# Minibinder variants against a bacterial RNA polymerase alpha subunit C-terminal domain-containing protein

Target sequence: MKPGRNIELRSCEKGHLYKKSSNCPTCPVCEAERQPKHGFLSPLAAPARRALENAGILTLQSLSEHTEEEILSLHGMGKSSIPKLKKALDQEGLSFKEH

Starting minibinder sequence: SKERDRIARRLLREALVAYKEMRDRWLAENKGRFSEAFREEVKDHFDDLIHYVSQGITGPDPERELIYAEGDMREIELMIARNQ

Predicted starting complex, target first:
């Protein structure tokens, strides 16, 4: 009889099945699905994506209403995200607000 | 509490060191296994996580920042796994 094995299949509240080796409440399938599959947020690292979401910046139009400096000042927004955001804006004929 | 915040800030400082080491080790060990564009993408995600953790050490809610950092690291691991 094996003592103390905590690795087992689990289901999350959405019904995803996954293997979990700790008491972490996070379902890895839900985390992967939370990342947008389409749109300008998907190429961003999670902290940068979360920074924009927390600020309510969910569209390129809304993003274009901010200066580059304002976006960099958001908690969790790293420098590497700025070229990605500029590219996404440019592809739609937009740019960061000038200051 | 002050005690839980103190512990969380210490754990964030330890995580900062660990994530830097993981980034450097992964980049060194995986030359030739992935495209240079993908390797740069992984580096960028690590760098953003490292920046986030460094902000969290002095922020107002270090316990929450620690939880987010752990999830963010898992996202990097999943991104790498999907590209193997």
């Amino acid at each position: 009889m094996k003592p103390g094995r905590n690795i087992e299949l689990r289901s999350c509240e959405k019904g995803h099945l996954y293997k979990k080796s700790s008491n972490c409440p996070t379902c890895p399938v839900c985390e992967a699905e939370r990342q947008p599959k389409h749109g300008f947020l998907s190429p961003l690292a999670a902290p940068a994506r979360r920074a924009l979401e927390n600020a309510g910046i969910l569209t390129l139009q809304s993003l274009s209403e901010h200066t580059e400096e304002e976006i960099l000042s958001l908690h969790g927004m790293g420098k590497s995200s700025i070229p990605k955001l500029k590219k996404a804006l440019d592809q739609e004929g937009l740019s960061f607000k000038e200051h | 509490s002050k005690e839980r915040d103190r512990i969380a800030r210490r754990l964030l400082r330890e995580a900062l060191v660990a994530y830097k080491e993981m980034r450097d080790r992964w980049l060194a060990e995986n030359k030739g296994r992935f495209s240079e564009a993908f390797r740069e993408e992984v580096k960028d995600h690590f760098d953003d996580l490292i920046h986030y953790v460094s902000q969290g050490i002095t922020g107002p809610d270090p316990e929450r920042e620690l939880i987010y950092a752990e999830g963010d690291m898992r996202e990097i691991e999943l991104m790498i796994a999907r590209n193997q």

All structures and binding effects described here were predicted by computation, not measured experimentally.

## 1. Tyrosine 68 to tryptophan

Mutating tyrosine 68 to tryptophan, in the binder's third helix, was predicted to be tolerated. Both rings lay against target Arg50, so the larger indole found no new partner. The binder shifted on the target, and its Glu41 lost a salt bridge to target Lys84. The starting design remained the baseline.

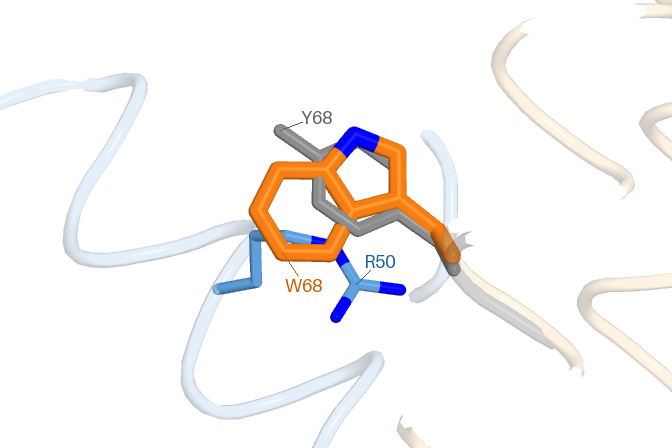
Tyrosine 68 (gray) to tryptophan (orange), with target Arg50 (blue). In every panel, a dashed line is a polar contact in that particular model; the text follows the consensus of the predictions, so the two can differ.

## 2. Glutamate 65 to arginine

Changing glutamate 65 to arginine, also in the third helix, was predicted to be damaging. The glutamate had hydrogen-bonded to and rested against His75, in a target loop. A long, positive side chain may suit that histidine poorly, but the variant could not be placed reliably, leaving its contacts unknown. Glu65 was retained.

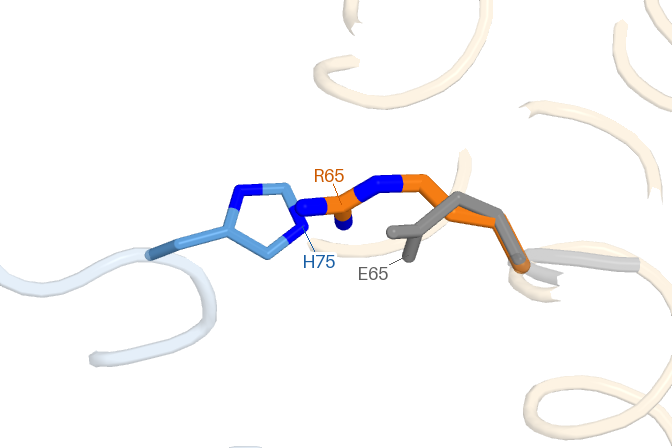
Glutamate 65 to arginine beside target His75, with the variant laid onto the earlier design's pose.

## 3. Aspartate 44 to asparagine

In the binder's second helix, aspartate 44 to asparagine was predicted to be severely damaging. Asp44 had sat against Ser80, in a target helix. The amide preserved its approximate shape while removing its charge, but with no trustworthy binding mode for the variant, the cause of the loss was unclear. The mutation was dropped.

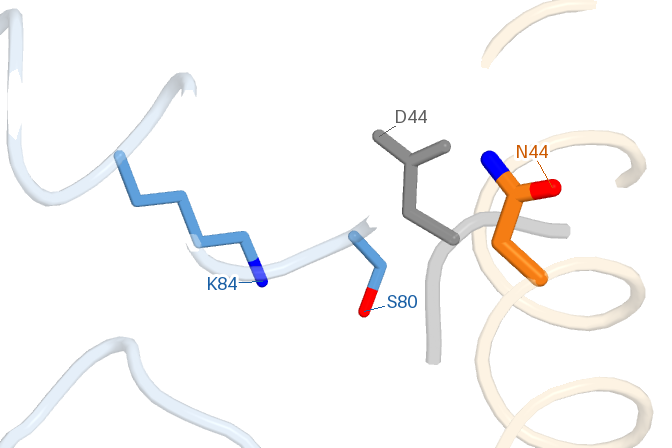
Aspartate 44 to asparagine, with target Ser80 and Lys84.

## 4. Aspartate 44 to valine

Aspartate 44 to valine was also predicted to be highly damaging. It put a branched, nonpolar group where a carboxylate had met target Ser80, plausibly a poor match for a polar surface. The modelled complex was too uncertain to confirm this, and the baseline was unchanged.

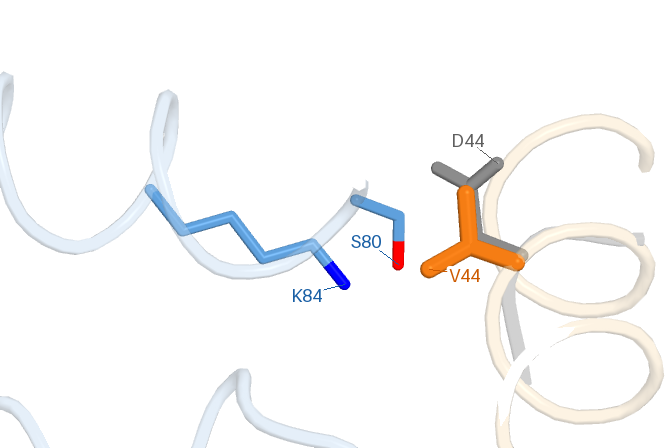
Aspartate 44 to valine near target Ser80 and Lys84, with the variant laid onto the earlier design's pose.

## 5. Glutamate 65 to methionine

The glutamate 65 to methionine mutation was predicted to be damaging. Methionine offered a flexible chain but no carboxylate to reproduce the hydrogen bond with target His75. No dependable placement emerged, so that explanation remained tentative. Glutamate stayed in place.

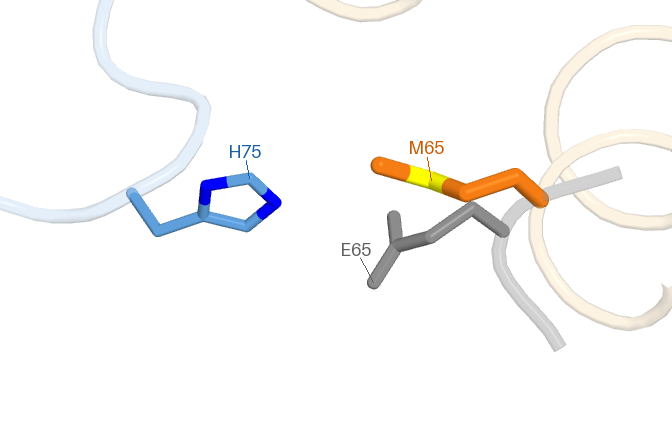
Glutamate 65 to methionine, with target His75.

## 6. Tyrosine 52 to phenylalanine

Tyrosine 52 to phenylalanine, in the second helix, was predicted to be advantageous. The tyrosine had contacted target Pro47, His75 and Gly76, whereas the phenylalanine met Pro47, Arg50 and His75. Without its hydroxyl, the ring may have settled more easily between the target's helix and loop, where proline and the arginine's aliphatic stem offer nonpolar surface. This variant became the baseline.

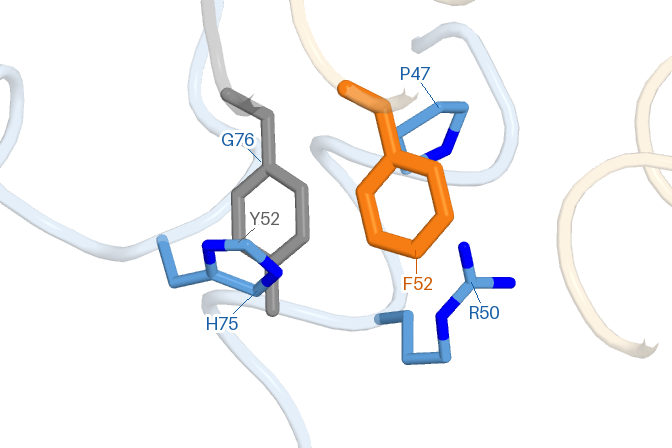
Tyrosine 52 to phenylalanine, with target Pro47, Arg50, His75 and Gly76.

## 7. Aspartate 44 to asparagine

On the baseline containing Phe52, aspartate 44 to asparagine was predicted to be tolerated. Asn44 lay against target Ser80 as the aspartate had, although the binder moved. The contrast with variant 3 suggested that the charge was not always needed, perhaps because Phe52 anchored the complex better. Asp44 was nevertheless kept.

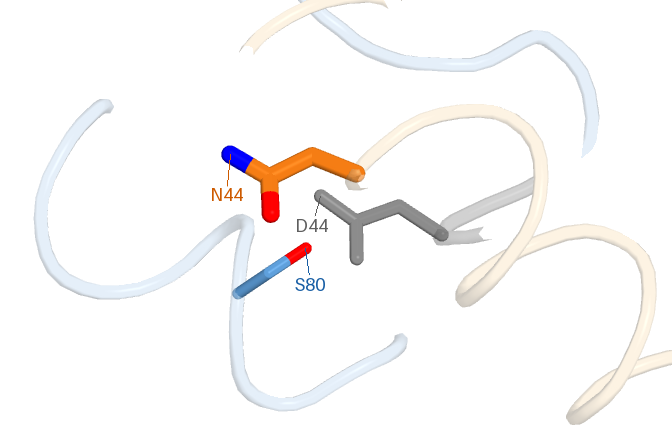
Aspartate 44 to asparagine, with target Ser80.

## 8. Histidine 51 to valine

Predictions indicated that histidine 51 to valine, in the second helix, was tolerated. The histidine had only grazed Met77 and Gly78 in the target loop, and the valine merely brushed Met77. Such marginal contact probably left little to gain or lose. The mutation was not carried forward.

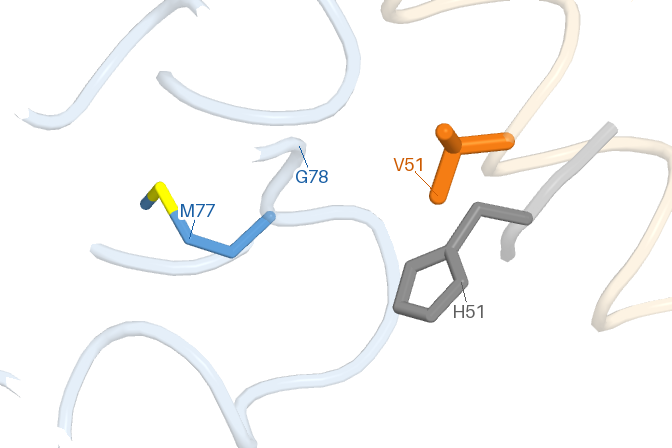
Histidine 51 to valine, with target Met77 and Gly78.

## 9. Tyrosine 68 to phenylalanine

Replacing tyrosine 68 with phenylalanine was predicted to be advantageous. The ring rested on target Arg50 both before and after, so the contacts alone did not explain the gain. Since tryptophan had brought no benefit on the starting design, a compact ring without a polar group may fit the arginine best. Phe68 joined Phe52 in the baseline.

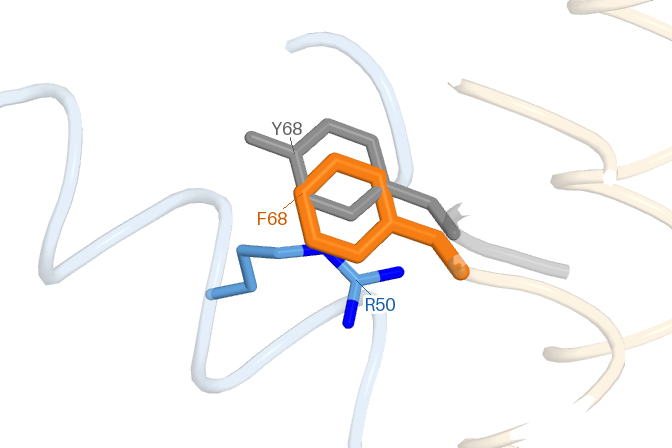
Tyrosine 68 to phenylalanine, with target Arg50.

## 10. Phenylalanine 52 to tyrosine

Reverting phenylalanine 52 to tyrosine was predicted to be damaging. The binder shifted, and the ring traded its contact with target Arg50 for one with Gly76 while staying against Pro47 and His75. This mirrored variant 6 and supported the inference that the hydroxyl was unwelcome here. The baseline kept Phe52.

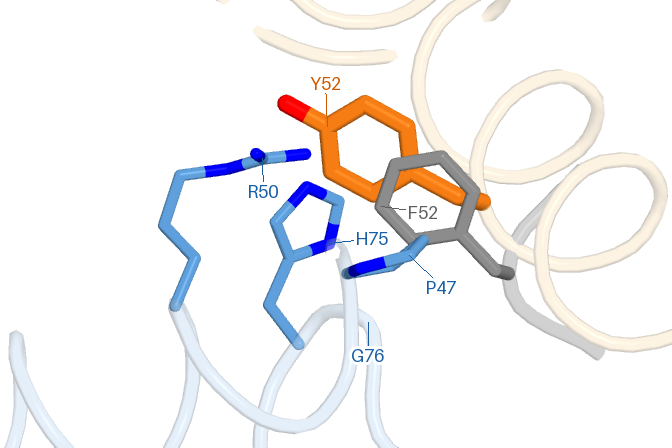
Phenylalanine 52 to tyrosine, with target Pro47, Arg50, His75 and Gly76.

## 11. Glycine 71 to alanine

Glycine 71 to alanine, in the third helix, was predicted to be tolerated. The glycine had no consistent partner, whereas the added methyl group reached target Pro28 and Glu31. Although alanine also generally favors helices, the new contact brought no evident benefit, and Gly71 was retained.

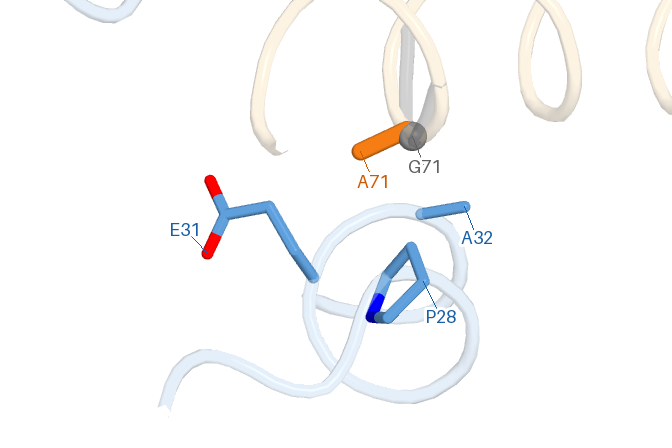
Glycine 71 to alanine near target Pro28, Glu31 and Ala32, with the old binder laid onto the new pose.

## 12. Glycine 59 to methionine

In the loop between the binder's second and third helices, glycine 59 to methionine was predicted to be advantageous. The glycine had made no lasting contact with the target, but the methionine lay against target His75. Its flexible, sulfur-containing side chain probably covered more of an imidazole already engaged by binder Phe52, Gln55 and Glu65. Met59 was added to the baseline.

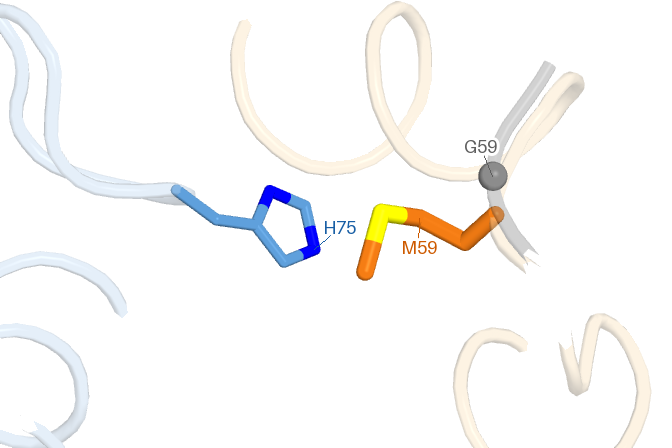
Glycine 59 to methionine beside target His75, with the old binder laid onto the new pose.

## 13. Phenylalanine 52 to glutamine

Mutating phenylalanine 52 to glutamine was predicted to be strongly damaging. In this baseline the ring touched target Pro47, Arg50, His75 and Gly76. Glutamine kept Pro47 and Gly76, but lost His75 and met Arg50 through a hydrogen bond instead of packing. The binder moved, and its Glu41 gained a salt bridge to target Lys84. These polar interactions apparently could not replace the aromatic surface, and Phe52 was kept.

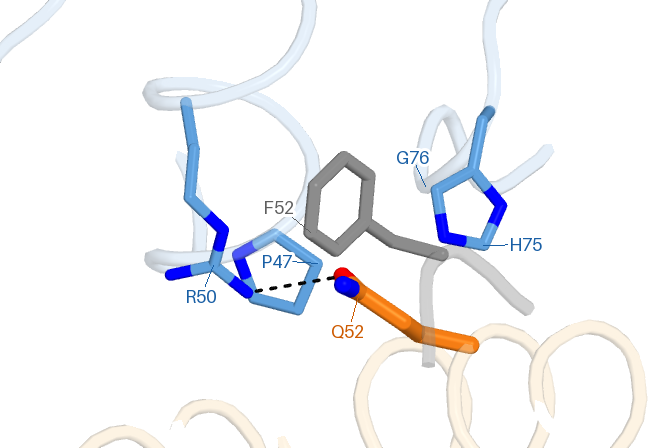
Phenylalanine 52 to glutamine, with target Pro47, Arg50, His75 and Gly76.

## 14. Glutamate 65 to histidine

Glutamate 65 to histidine was predicted to be very damaging. The new side chain still hydrogen-bonded to target His75 but no longer nestled against it. Binder Phe52 also lost contact with target Gly76, while binder Glu41 formed a salt bridge with target Lys84. A hydrogen bond alone therefore seemed insufficient, with glutamate's shape or charge also mattering. The baseline was unchanged.

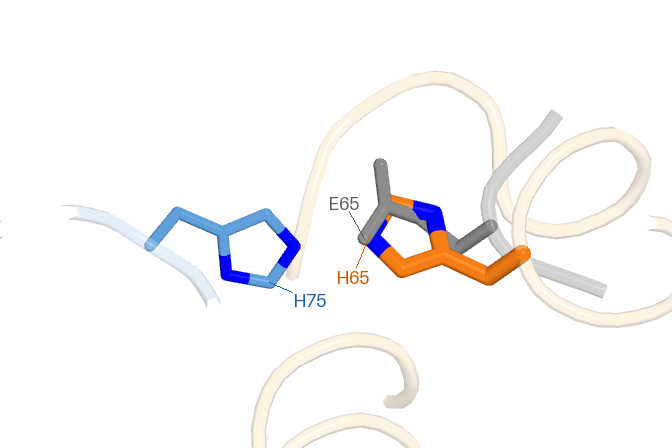
Glutamate 65 to histidine, with target His75.

## 15. Glutamate 65 to asparagine

For glutamate 65 to asparagine, the predicted effect was damaging. The shorter, neutral side chain scarcely reached target His75, and the binder shifted. Binder Gln55 also lost its hydrogen bond to that histidine, although Phe52 gained one involving the backbone. Glutamate's reach and charge may have helped organize this cluster, and the mutation was discarded.

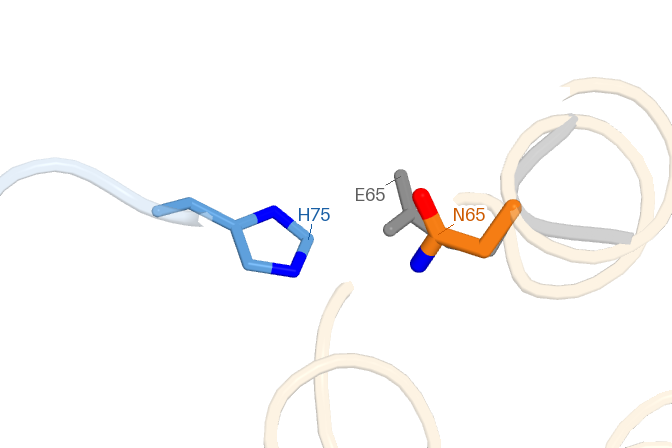
Glutamate 65 to asparagine beside target His75, with the old binder laid onto the new pose.

## 16. Arginine 82 to lysine

Near the end of the third helix, arginine 82 to lysine was predicted to be tolerated. Neither side chain engaged the target persistently, and the positive charge was conserved, which probably explained the lack of effect. Arg82 was retained.

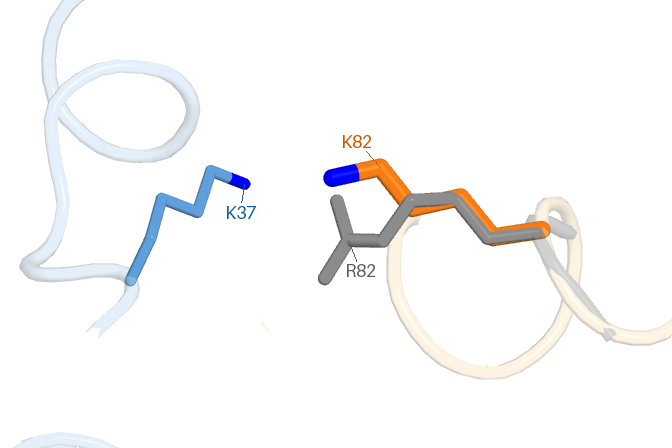
Arginine 82 to lysine, shown with target Lys37 and the old binder laid onto the new pose.

## Final design and preferences of the target

The best design was variant 12, which combined tyrosine 52 to phenylalanine, tyrosine 68 to phenylalanine and glycine 59 to methionine. It was predicted to be far superior to the starting design, and its interface was modelled with confidence.

Final minibinder sequence: SKERDRIARRLLREALVAYKEMRDRWLAENKGRFSEAFREEVKDHFDDLIHFVSQGITMPDPERELIFAEGDMREIELMIARNQ

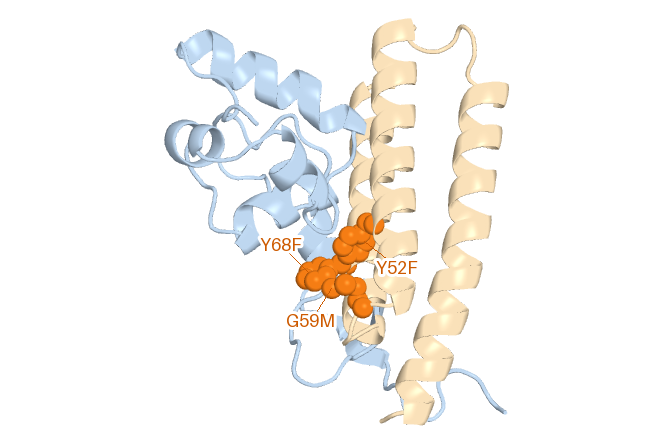
The final complex, with the target in pale blue, the binder in pale orange and side chains differing from the start as orange spheres.

The predictions favored nonpolar aromatic rings around target Arg50. Binder position 52 did best with phenylalanine, which spanned target Pro47, Arg50, His75 and Gly76. Position 68 also preferred phenylalanine, with tryptophan offering no advance over tyrosine.

At target His75, the models favored a mixture of nonpolar cover and polar bonding. Binder Met59 supplied cover, while Glu65 provided both contact and a hydrogen bond. Binder Gln55, which was never varied, hydrogen-bonded to the histidine and to the backbone of target Gly76.

Other unvaried positions completed the modelled interface, so their ideal side chains remained untested. Binder Asp72 and Glu75 formed salt bridges with target Arg50 and Arg49, respectively, and Asp72 also lay against Ala46 and Pro47. Binder His45 and Asp48 met target Ala45, Asp48 hydrogen-bonded to target Ser80, and binder Arg4 touched target Asn6. The mutations tried at binder positions 51, 71 and 82 made little predicted difference.

Beside target Ser80, aspartate was the safest choice at binder position 44: valine was damaging on the starting design, and asparagine was tolerated only with Phe52 present. Above all, the predictions argued against a hydroxyl or amide at position 52, and against exchanging Glu65 for arginine, methionine, histidine or asparagine.